Target, a ComEA family DNA-binding protein from Actinomycetes (possibly a single domain of it): RARPARPTTGPAAGAGGGAGGSRPGTVNINTANAAALDQLPGVGPVTAEKIIAWRTQHGKFTRVDQLREVDGIGAKSYERMKDSVTVG

Starting antibody Fv: VH: EVQLVESGGVVVQPGGSLRLSCAASGFTLSDYTTSWVRQAPGKGLEWVSLIYPGGGLTYYADSVKGRFTISRDNSKNSLYLQMSSLRAEDTALYYCASRRLYRERGSYYYKAVWGKGTTVTVSS VL: DIQMTQSPSSLSASVGDRVTITCQASQVIIDTLNWYQQKPGKAPKLLIYDADILQTGVPSRFSGSGSGTDFTFTISSLQPEDIATYYCQQLGDFPYTFGPGTKVDIK

The two are predicted to dock like this:
Amino acid sequence: RARPARPTTGPAAGAGGGAGGSRPGTVNINTANAAALDQLPGVGPVTAEKIIAWRTQHGKFTRVDQLREVDGIGAKSYERMKDSVTVG
Amino acid sequence: EVQLVESGGVVVQPGGSLRLSCAASGFTLSDYTTSWVRQAPGKGLEWVSLIYPGGGLTYYADSVKGRFTISRDNSKNSLYLQMSSLRAEDTALYYCASRRLYRERGSYYYKAVWGKGTTVTVSS
Amino acid sequence: DIQMTQSPSSLSASVGDRVTITCQASQVIIDTLNWYQQKPGKAPKLLIYDADILQTGVPSRFSGSGSGTDFTFTISSLQPEDIATYYCQQLGDFPYTFGPGTKVDIK
Repeated sequence: RARPARPTTGPAAGAGGGAGGSRPGTVNINTANAAALDQLPGVGPVTAEKIIAWRTQHGKFTRVDQLREVDGIGAKSYERMKDSVTVG
Repeated sequence: EVQLVESGGVVVQPGGSLRLSCAASGFTLSDYTTSWVRQAPGKGLEWVSLIYPGGGLTYYADSVKGRFTISRDNSKNSLYLQMSSLRAEDTALYYCASRRLYRERGSYYYKAVWGKGTTVTVSS
Repeated sequence: DIQMTQSPSSLSASVGDRVTITCQASQVIIDTLNWYQQKPGKAPKLLIYDADILQTGVPSRFSGSGSGTDFTFTISSLQPEDIATYYCQQLGDFPYTFGPGTKVDIK
């Protein structure tokens, strides 16, 4: 089964791109697309889908620590990314 | 009191079809990540399939892709596994398991619920 | 797919002994690893999540450690009721693979 194409090999600048970033070096987890989320430490394509699914179910993230409630994001994974994200 | 109860396991012929059910009580199933996990006789645990909270993204182990479909009926607070093209190697005890980590008033609460399983035997 | 191995496959120890089980992932999974206990004829029971966080109601003799690819599960003082098979499971990437299990017996 063919995998969907996605942006790859981009520099780290893609992580905070466009509607996804509110300031340099951070990713807005409420507006970022899957490609931008995929650039976070410990976040691959599947975890990026899970982050988007969580915000869709709950409306939005209101605190960055709610990432812990996303399946696949453990305590240490969250600690590695918490300073790279914002809720806007 | 939280509980998951599986049902529908029977003896079925190779190539046959079967639907397993998992009824949740004491919690809202659609708020949880819920999986089917199976265990063949005398063997270890094998993750089979998963459905996400809310809108319900689904994922499958390679060994069952194209043959099994996981679904959830929120009005019945129930999870299903539709199995087709069954093979002898699908013989197992099938567990339903739900999990959720959430934060409330600064503390994290982890909920993990397993059913007792339902047995599927694929035999001529 | 992330392959999981466990070592040893089985062990026999005396009451009071320290028991150590290791689990290794073929790819980095940071800390999204669970440990389960399964007693004969019973459903698995979650003991530890996120590699080292003890589930509520689980005795403190159980512990976990590690991150990345190498994880350790320890029973500090083995009790008769700890006879079971122990499984790790990674939740870093689909499919959420289990280790093959470690059978623990009392000699």

The site ran from V46, E49 and K50 on one target helix, through D65, R68 and E69, to the D71–G74 loop and the following helix, which carried A75, K76, S77 and R80. Antibody residues are marked HC (heavy chain) or LC (light chain), unmarked residues belong to the target, and numbering is sequential along each chain. At the start, CDR-H2 lay near E49 and K50, CDR-H3 reached from D65 to D71, and the light chain covered much of G72 to R80. All structures, and every gain, loss or retention of binding, were computed rather than measured.

The first mutant combined HC T33Y with HC Y108F and ranked higher than the start, becoming the current lead. HC T33, in CDR-H1, had only grazed D71, whereas the tyrosine lay against it and hydrogen-bonded to the backbone of E69 and D71. In CDR-H3, HC F108 gave up a hydrogen bond to the D65 backbone but rested against D65 and R68. The longer reach of HC Y33 plausibly helped, though the pose shifted and neither mutation was tested alone.

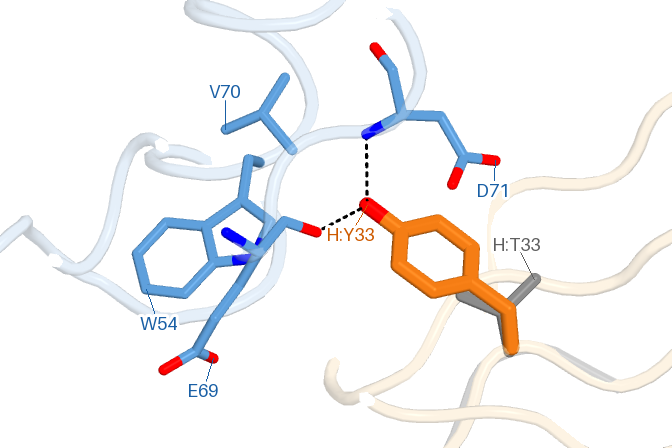
HC T33Y near W54, E69, V70 and D71, with the old binder overlaid on the new pose (old side chain gray, new orange, target residues blue). These views use one predicted model apiece and draw its polar contacts as dashes; the description keeps to bonds found in a majority of the models.

LC T32S, in CDR-L1, left predicted affinity about the same and was not kept. Serine gained a hydrogen bond to the G72 backbone but lost threonine's contact with I73, and HC Y33 lost its bond to the D71 backbone. These changes may have cancelled out.

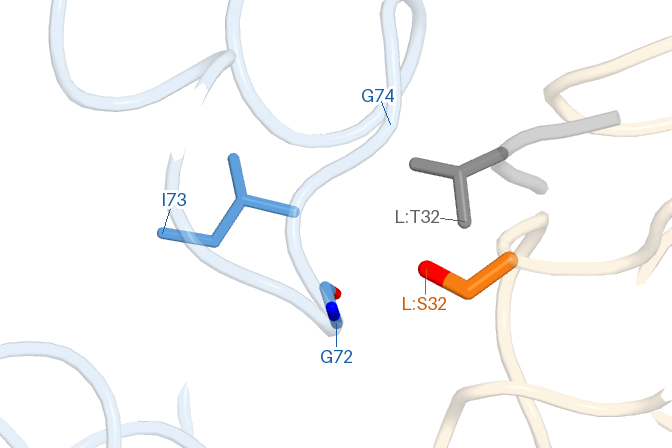
LC T32S beside G72, I73 and G74.

With HC Y52D, in CDR-H2, predicted affinity rose, and the mutation was carried forward. The tyrosine had leaned on A53 and Q57, while aspartate hardly reached A53. The pose shifted, trading several contacts for hydrogen bonds from the HC S30 and HC G54 backbones to Q57 and contact between HC L57 and E49. Removing the ring may have let the neighboring loops settle better.

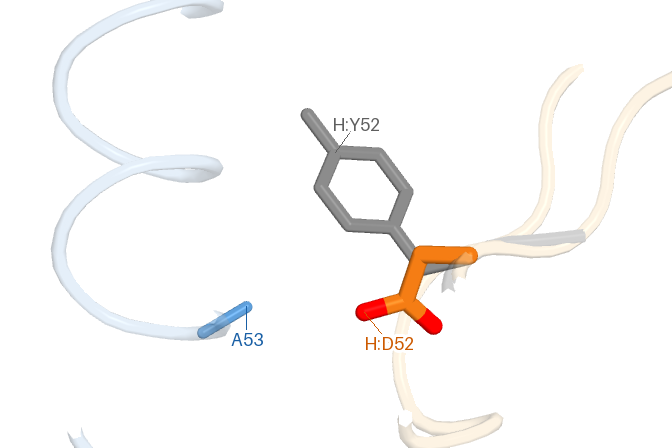
HC Y52D near A53, with the old binder overlaid on the new pose.

LC F94M, in CDR-L3, was predicted to strengthen binding and joined the current lead. Phenylalanine had rested on V46, whereas methionine only brushed V46 and K50, and HC Y59 gained contact with K50. The flexible side chain perhaps helped indirectly, by making room.

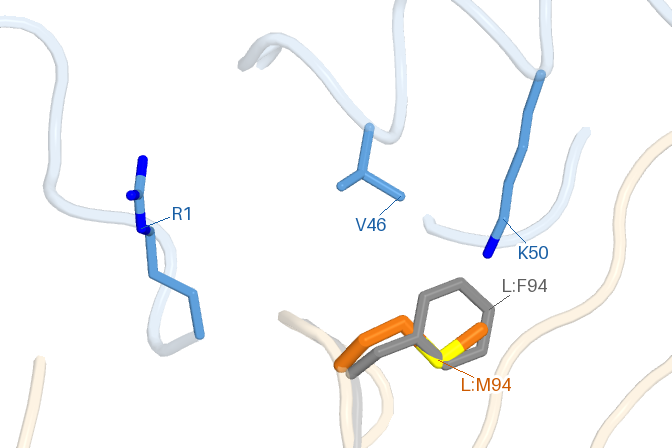
LC F94M with R1, V46 and K50.

Pairing LC D93S with LC M94R gave a mutant that ranked far lower and was discarded. Serine lost the aspartate's contact with R3, and arginine formed a salt bridge with D71. The pose shifted, however, and HC Y33 lost its hold on D71. The new salt bridge may have come at the expense of a better arrangement around that aspartate.

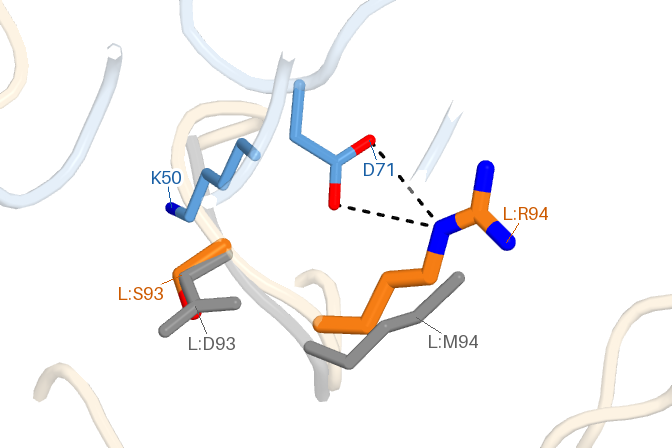
LC D93S and LC M94R near K50 and D71, with the old binder overlaid on the new pose.

HC G54Q together with LC D93S ranked level with the current lead, which stayed in place. Glutamine in CDR-H2 made fuller contact with Q57, while LC S93 had no lasting partner. Since the serine was tolerated here, LC M94R was the likelier cause of the preceding fall.

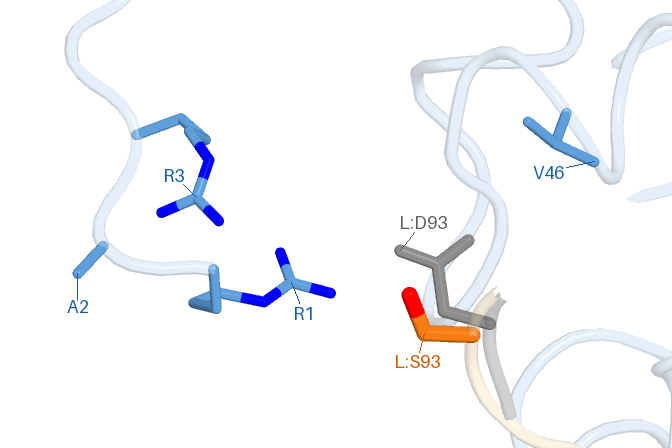
LC D93S with R1, A2, R3 and V46.

The mutant carrying HC Y33G, LC I30R and LC T32N was predicted to bind far more weakly and was dropped. It could not be placed reliably, so its contacts were unknown. Glycine removed the ring that had engaged D71, and arginine brought positive charge to where isoleucine had met K76, S77 and R80. Either could have hurt, as could the change beside G72.

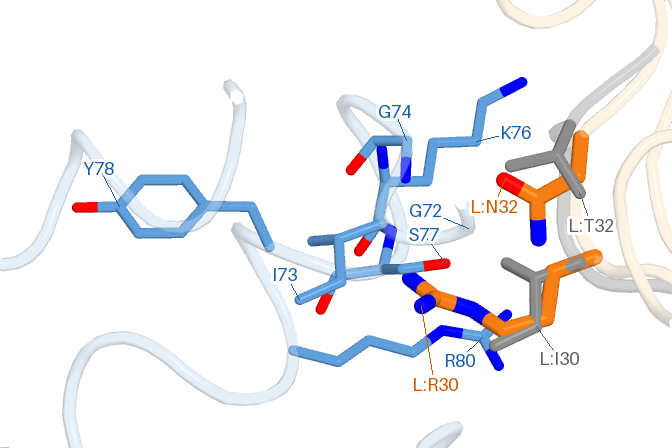
LC I30R and LC T32N overlaid on the earlier pose, near G72, K76, S77 and R80.

Predicted affinity fell with HC F108P, and phenylalanine stayed. Its ring had covered D65 and R68, whereas proline kept no consistent contact with the target. The lost surface probably explained the fall, although proline may also have constrained the CDR-H3 backbone.

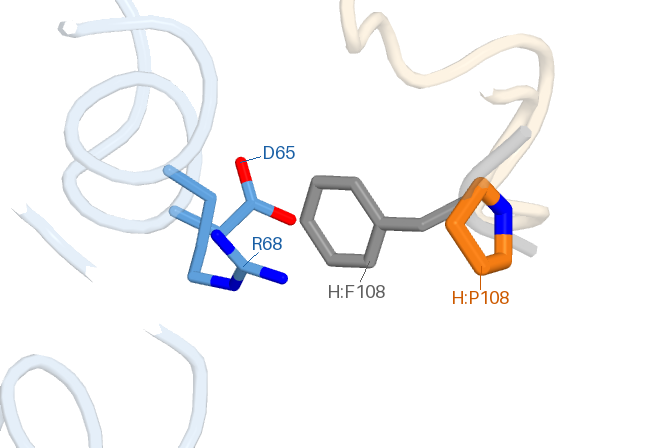
HC F108P beside D65 and R68.

HC S30T, HC F108W and LC Y96L together ranked higher, and all entered the current lead. Tryptophan extended the contact with D65 and R68 to E69, and HC T30 preserved the backbone hydrogen bond to Q57. Leucine in CDR-L3 gave up the tyrosine's hydrogen bonds to K50 and D71, and LC I30 lost touch with K76 and S77. The broader ring offered a plausible explanation, but its share could not be separated from the others.

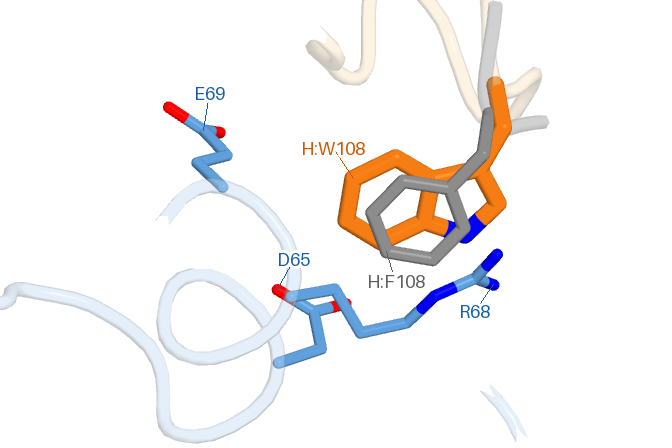
HC F108W with D65, R68 and E69.

LC I53K, in CDR-L2, was predicted to weaken binding greatly and was rejected. Isoleucine had made only glancing contact with R68 and A75, and the mutant yielded no dependable structure of the complex. Lysine may have been repelled by R68, or disturbed its salt bridge with LC D50. Even a position with little contact could thus be sensitive to what replaced it.

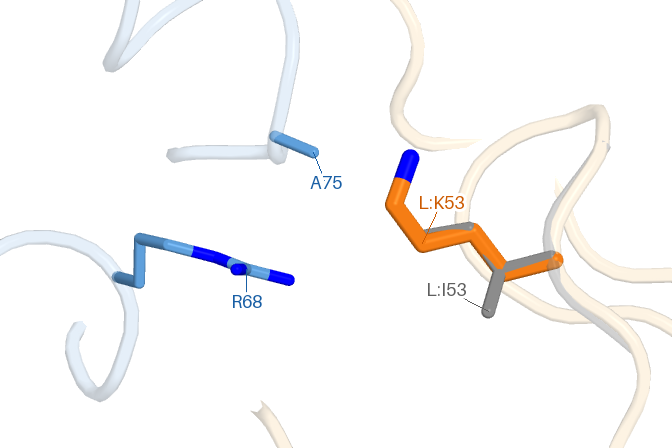
LC I53K overlaid on the earlier pose, near R68 and A75.

With HC Y33L, LC D31K and LC G92A, predicted affinity fell steeply, and none was retained. The binding orientation was uncertain, leaving only the old contacts as clues. LC D31 had hydrogen-bonded to S77 and the backbone of A75 and K76, a role poorly suited to lysine. Leucine could not reproduce the HC Y33 hydrogen bond, and alanine added bulk near T47. The blame could not be apportioned.

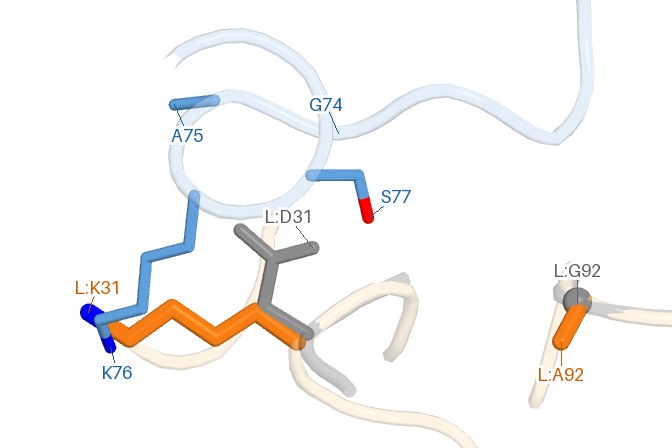
LC D31K and LC G92A overlaid on the earlier pose, with G74, A75, K76 and S77.

HC P53A plus HC W108Y ranked lower, leaving the current lead unchanged. Alanine in CDR-H2 skimmed Q57 much as proline had. Tyrosine kept the contact with R68 but lost those with D65 and E69, which made the smaller ring the more likely cause.

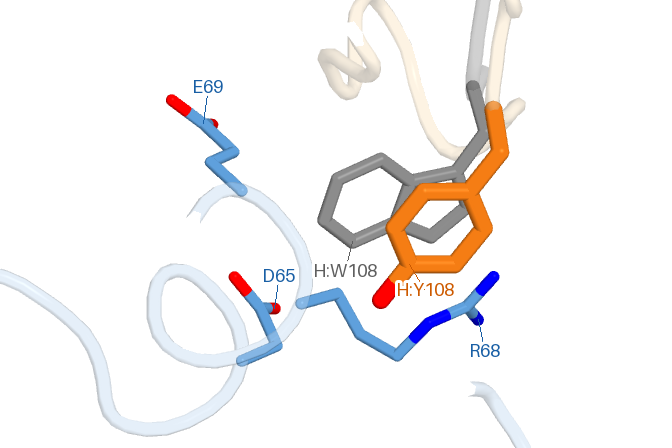
HC W108Y beside D65, R68 and E69.

A mutant with HC Y33T, HC W108Y and LC Q55H was predicted to bind more weakly and was set aside. Threonine still touched D71 but lacked the hydrogen bond to its backbone. HC Y108 bonded to the D65 backbone yet covered less of the helix than tryptophan, and LC position 55 had no regular target contact in either form. This again suggested a preference for large rings at HC positions 33 and 108, without isolating either.

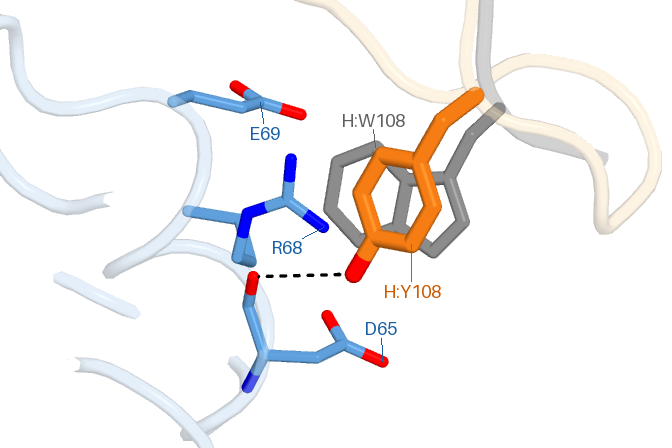
HC W108Y shown with D65, R68 and E69.

Combining HC D52E, HC R103N and LC D52Y lowered predicted affinity sharply, so the mutant went no further. No trustworthy pose emerged. In the current lead, HC R103 formed a salt bridge with D65 and LC D52 with K76, and neutral replacements could sustain neither. Their loss was a reasonable suspect, though the longer glutamate near A53 might also have contributed.

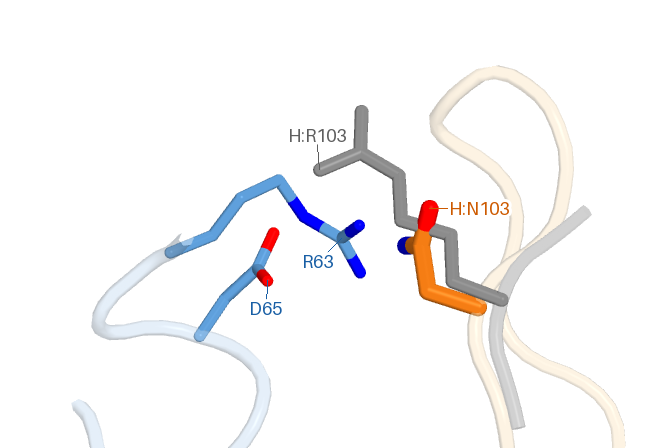
HC R103N overlaid on the earlier pose, near R63 and D65.

LC L91M, in CDR-L3, ranked far lower and was not adopted. Leucine had sat at the fringe of D71 and G72, but methionine met V46 in a different binding pose. Those light original contacts did not explain so large an effect. Perhaps the branched leucine supported the shape of the surrounding loops.

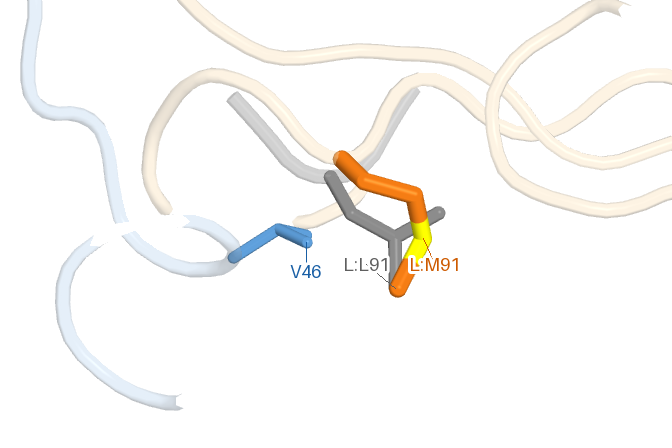
LC L91M near V46, with the old binder overlaid on the new pose.

HC T30I with HC L57F was predicted to weaken binding severely, and both were left behind. HC position 30 lost its backbone hydrogen bond to Q57. In CDR-H2, phenylalanine retained leucine's contacts with E49 and A53 but not K50, which formed a salt bridge with HC D52. That new pairing evidently did not compensate, and the modest contact changes only partly accounted for the outcome.

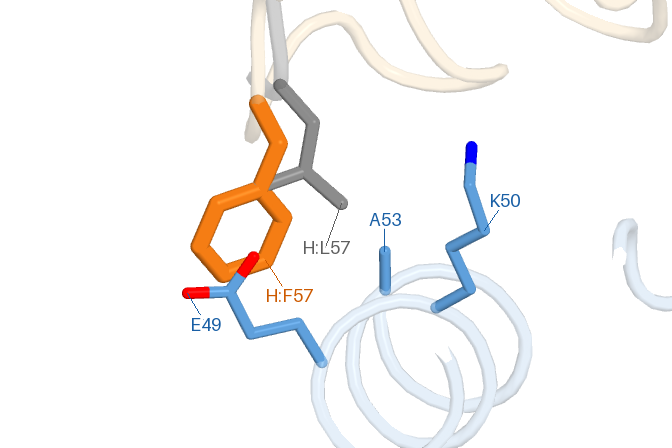
HC L57F with E49, K50 and A53.

Predicted affinity fell with LC I30E, so isoleucine remained. It had lain against R80, whereas glutamate made a salt bridge with R80 and a hydrogen bond to S77. These contacts alone did not explain the fall. Exposed charged groups are already well solvated, and pairing them may not have repaid the cost of shedding water.

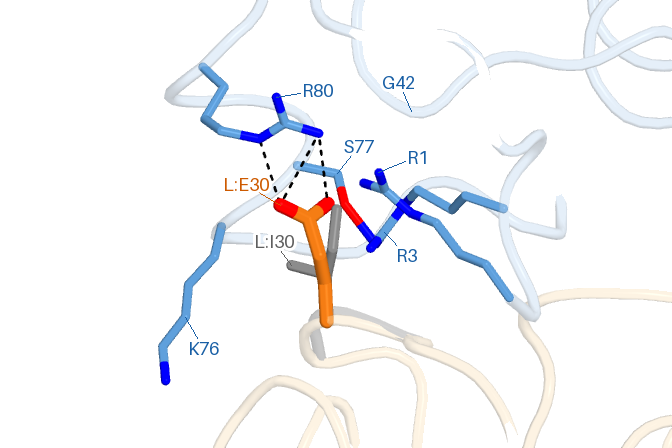
LC I30E with R1, R3, G42, K76, S77 and R80.

The LC D31Y mutant was predicted to bind much more weakly and was not kept. Tyrosine retained contact with K76 but lost G74 and the hydrogen bonds to A75, K76 and S77. Backbone NH groups at the start of a helix lack partners within it, and a compact carboxylate can cap them. The bulky, neutral ring apparently could not fill that role.

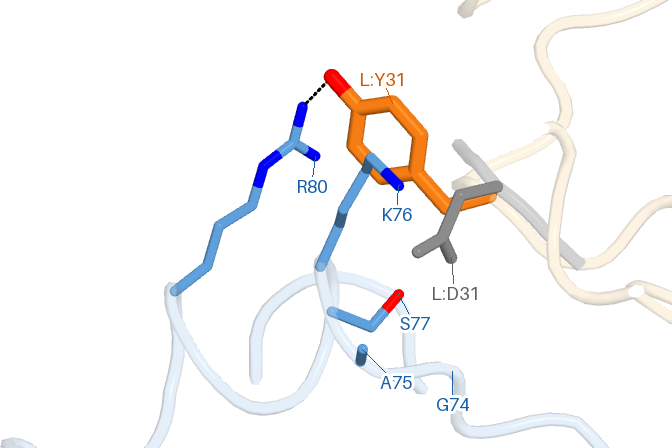
LC D31Y with G74, A75, K76, S77 and R80.

The best design overall was the lead established by the ninth mutant. It differed from the start by HC S30T, HC T33Y, HC Y52D, HC Y108W, LC F94M and LC Y96L, and was predicted to bind far more tightly, with a confidently modelled interface.

Final design: VH: EVQLVESGGVVVQPGGSLRLSCAASGFTLTDYYTSWVRQAPGKGLEWVSLIDPGGGLTYYADSVKGRFTISRDNSKNSLYLQMSSLRAEDTALYYCASRRLYRERGSWYYKAVWGKGTTVTVSS VL: DIQMTQSPSSLSASVGDRVTITCQASQVIIDTLNWYQQKPGKAPKLLIYDADILQTGVPSRFSGSGSGTDFTFTISSLQPEDIATYYCQQLGDMPLTFGPGTKVDIK

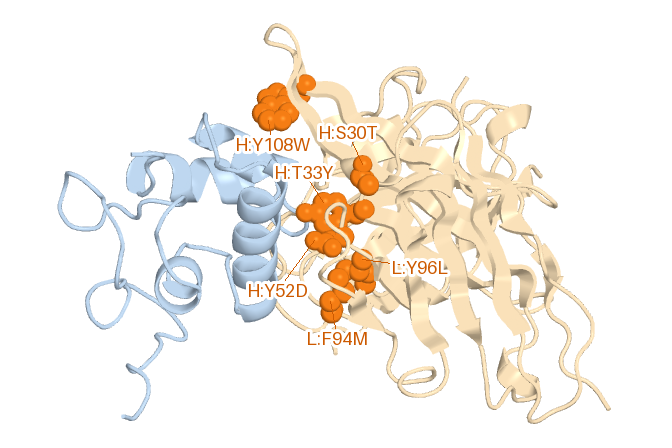
The whole final complex, with the target pale blue, the binder pale orange and the side chains that differ from the start as orange spheres.

Taken together, the predictions favored a binder that met the target's exposed backbone and matched its local charges. The clearest preference was for aspartate at LC position 31, facing the start of the A75–S77 helix. The modelled interface also paired LC D50 with R68, LC D52 with K76, HC R99 with D71 and HC R103 with D65, though none of these was tested alone. Higher-ranked designs carried tyrosine at HC position 33 against D71 and a broad aromatic ring, ultimately tryptophan, at HC position 108 across D65, R68 and E69. HC L57 and HC Y59 covered the E49–K50 region, while the HC T30 backbone held Q57.

Around that core, the predictions preferred aspartate to tyrosine at HC position 52, methionine to phenylalanine at LC position 94, and the branched hydrophobic LC I30, LC I53 and LC L91 to the replacements tried. They argued against proline at HC position 108, a bulky ring at LC position 31, lysine at LC position 53 and probably arginine at LC position 94. A new salt bridge was not in itself a reason to expect tighter binding, especially when it displaced existing contacts.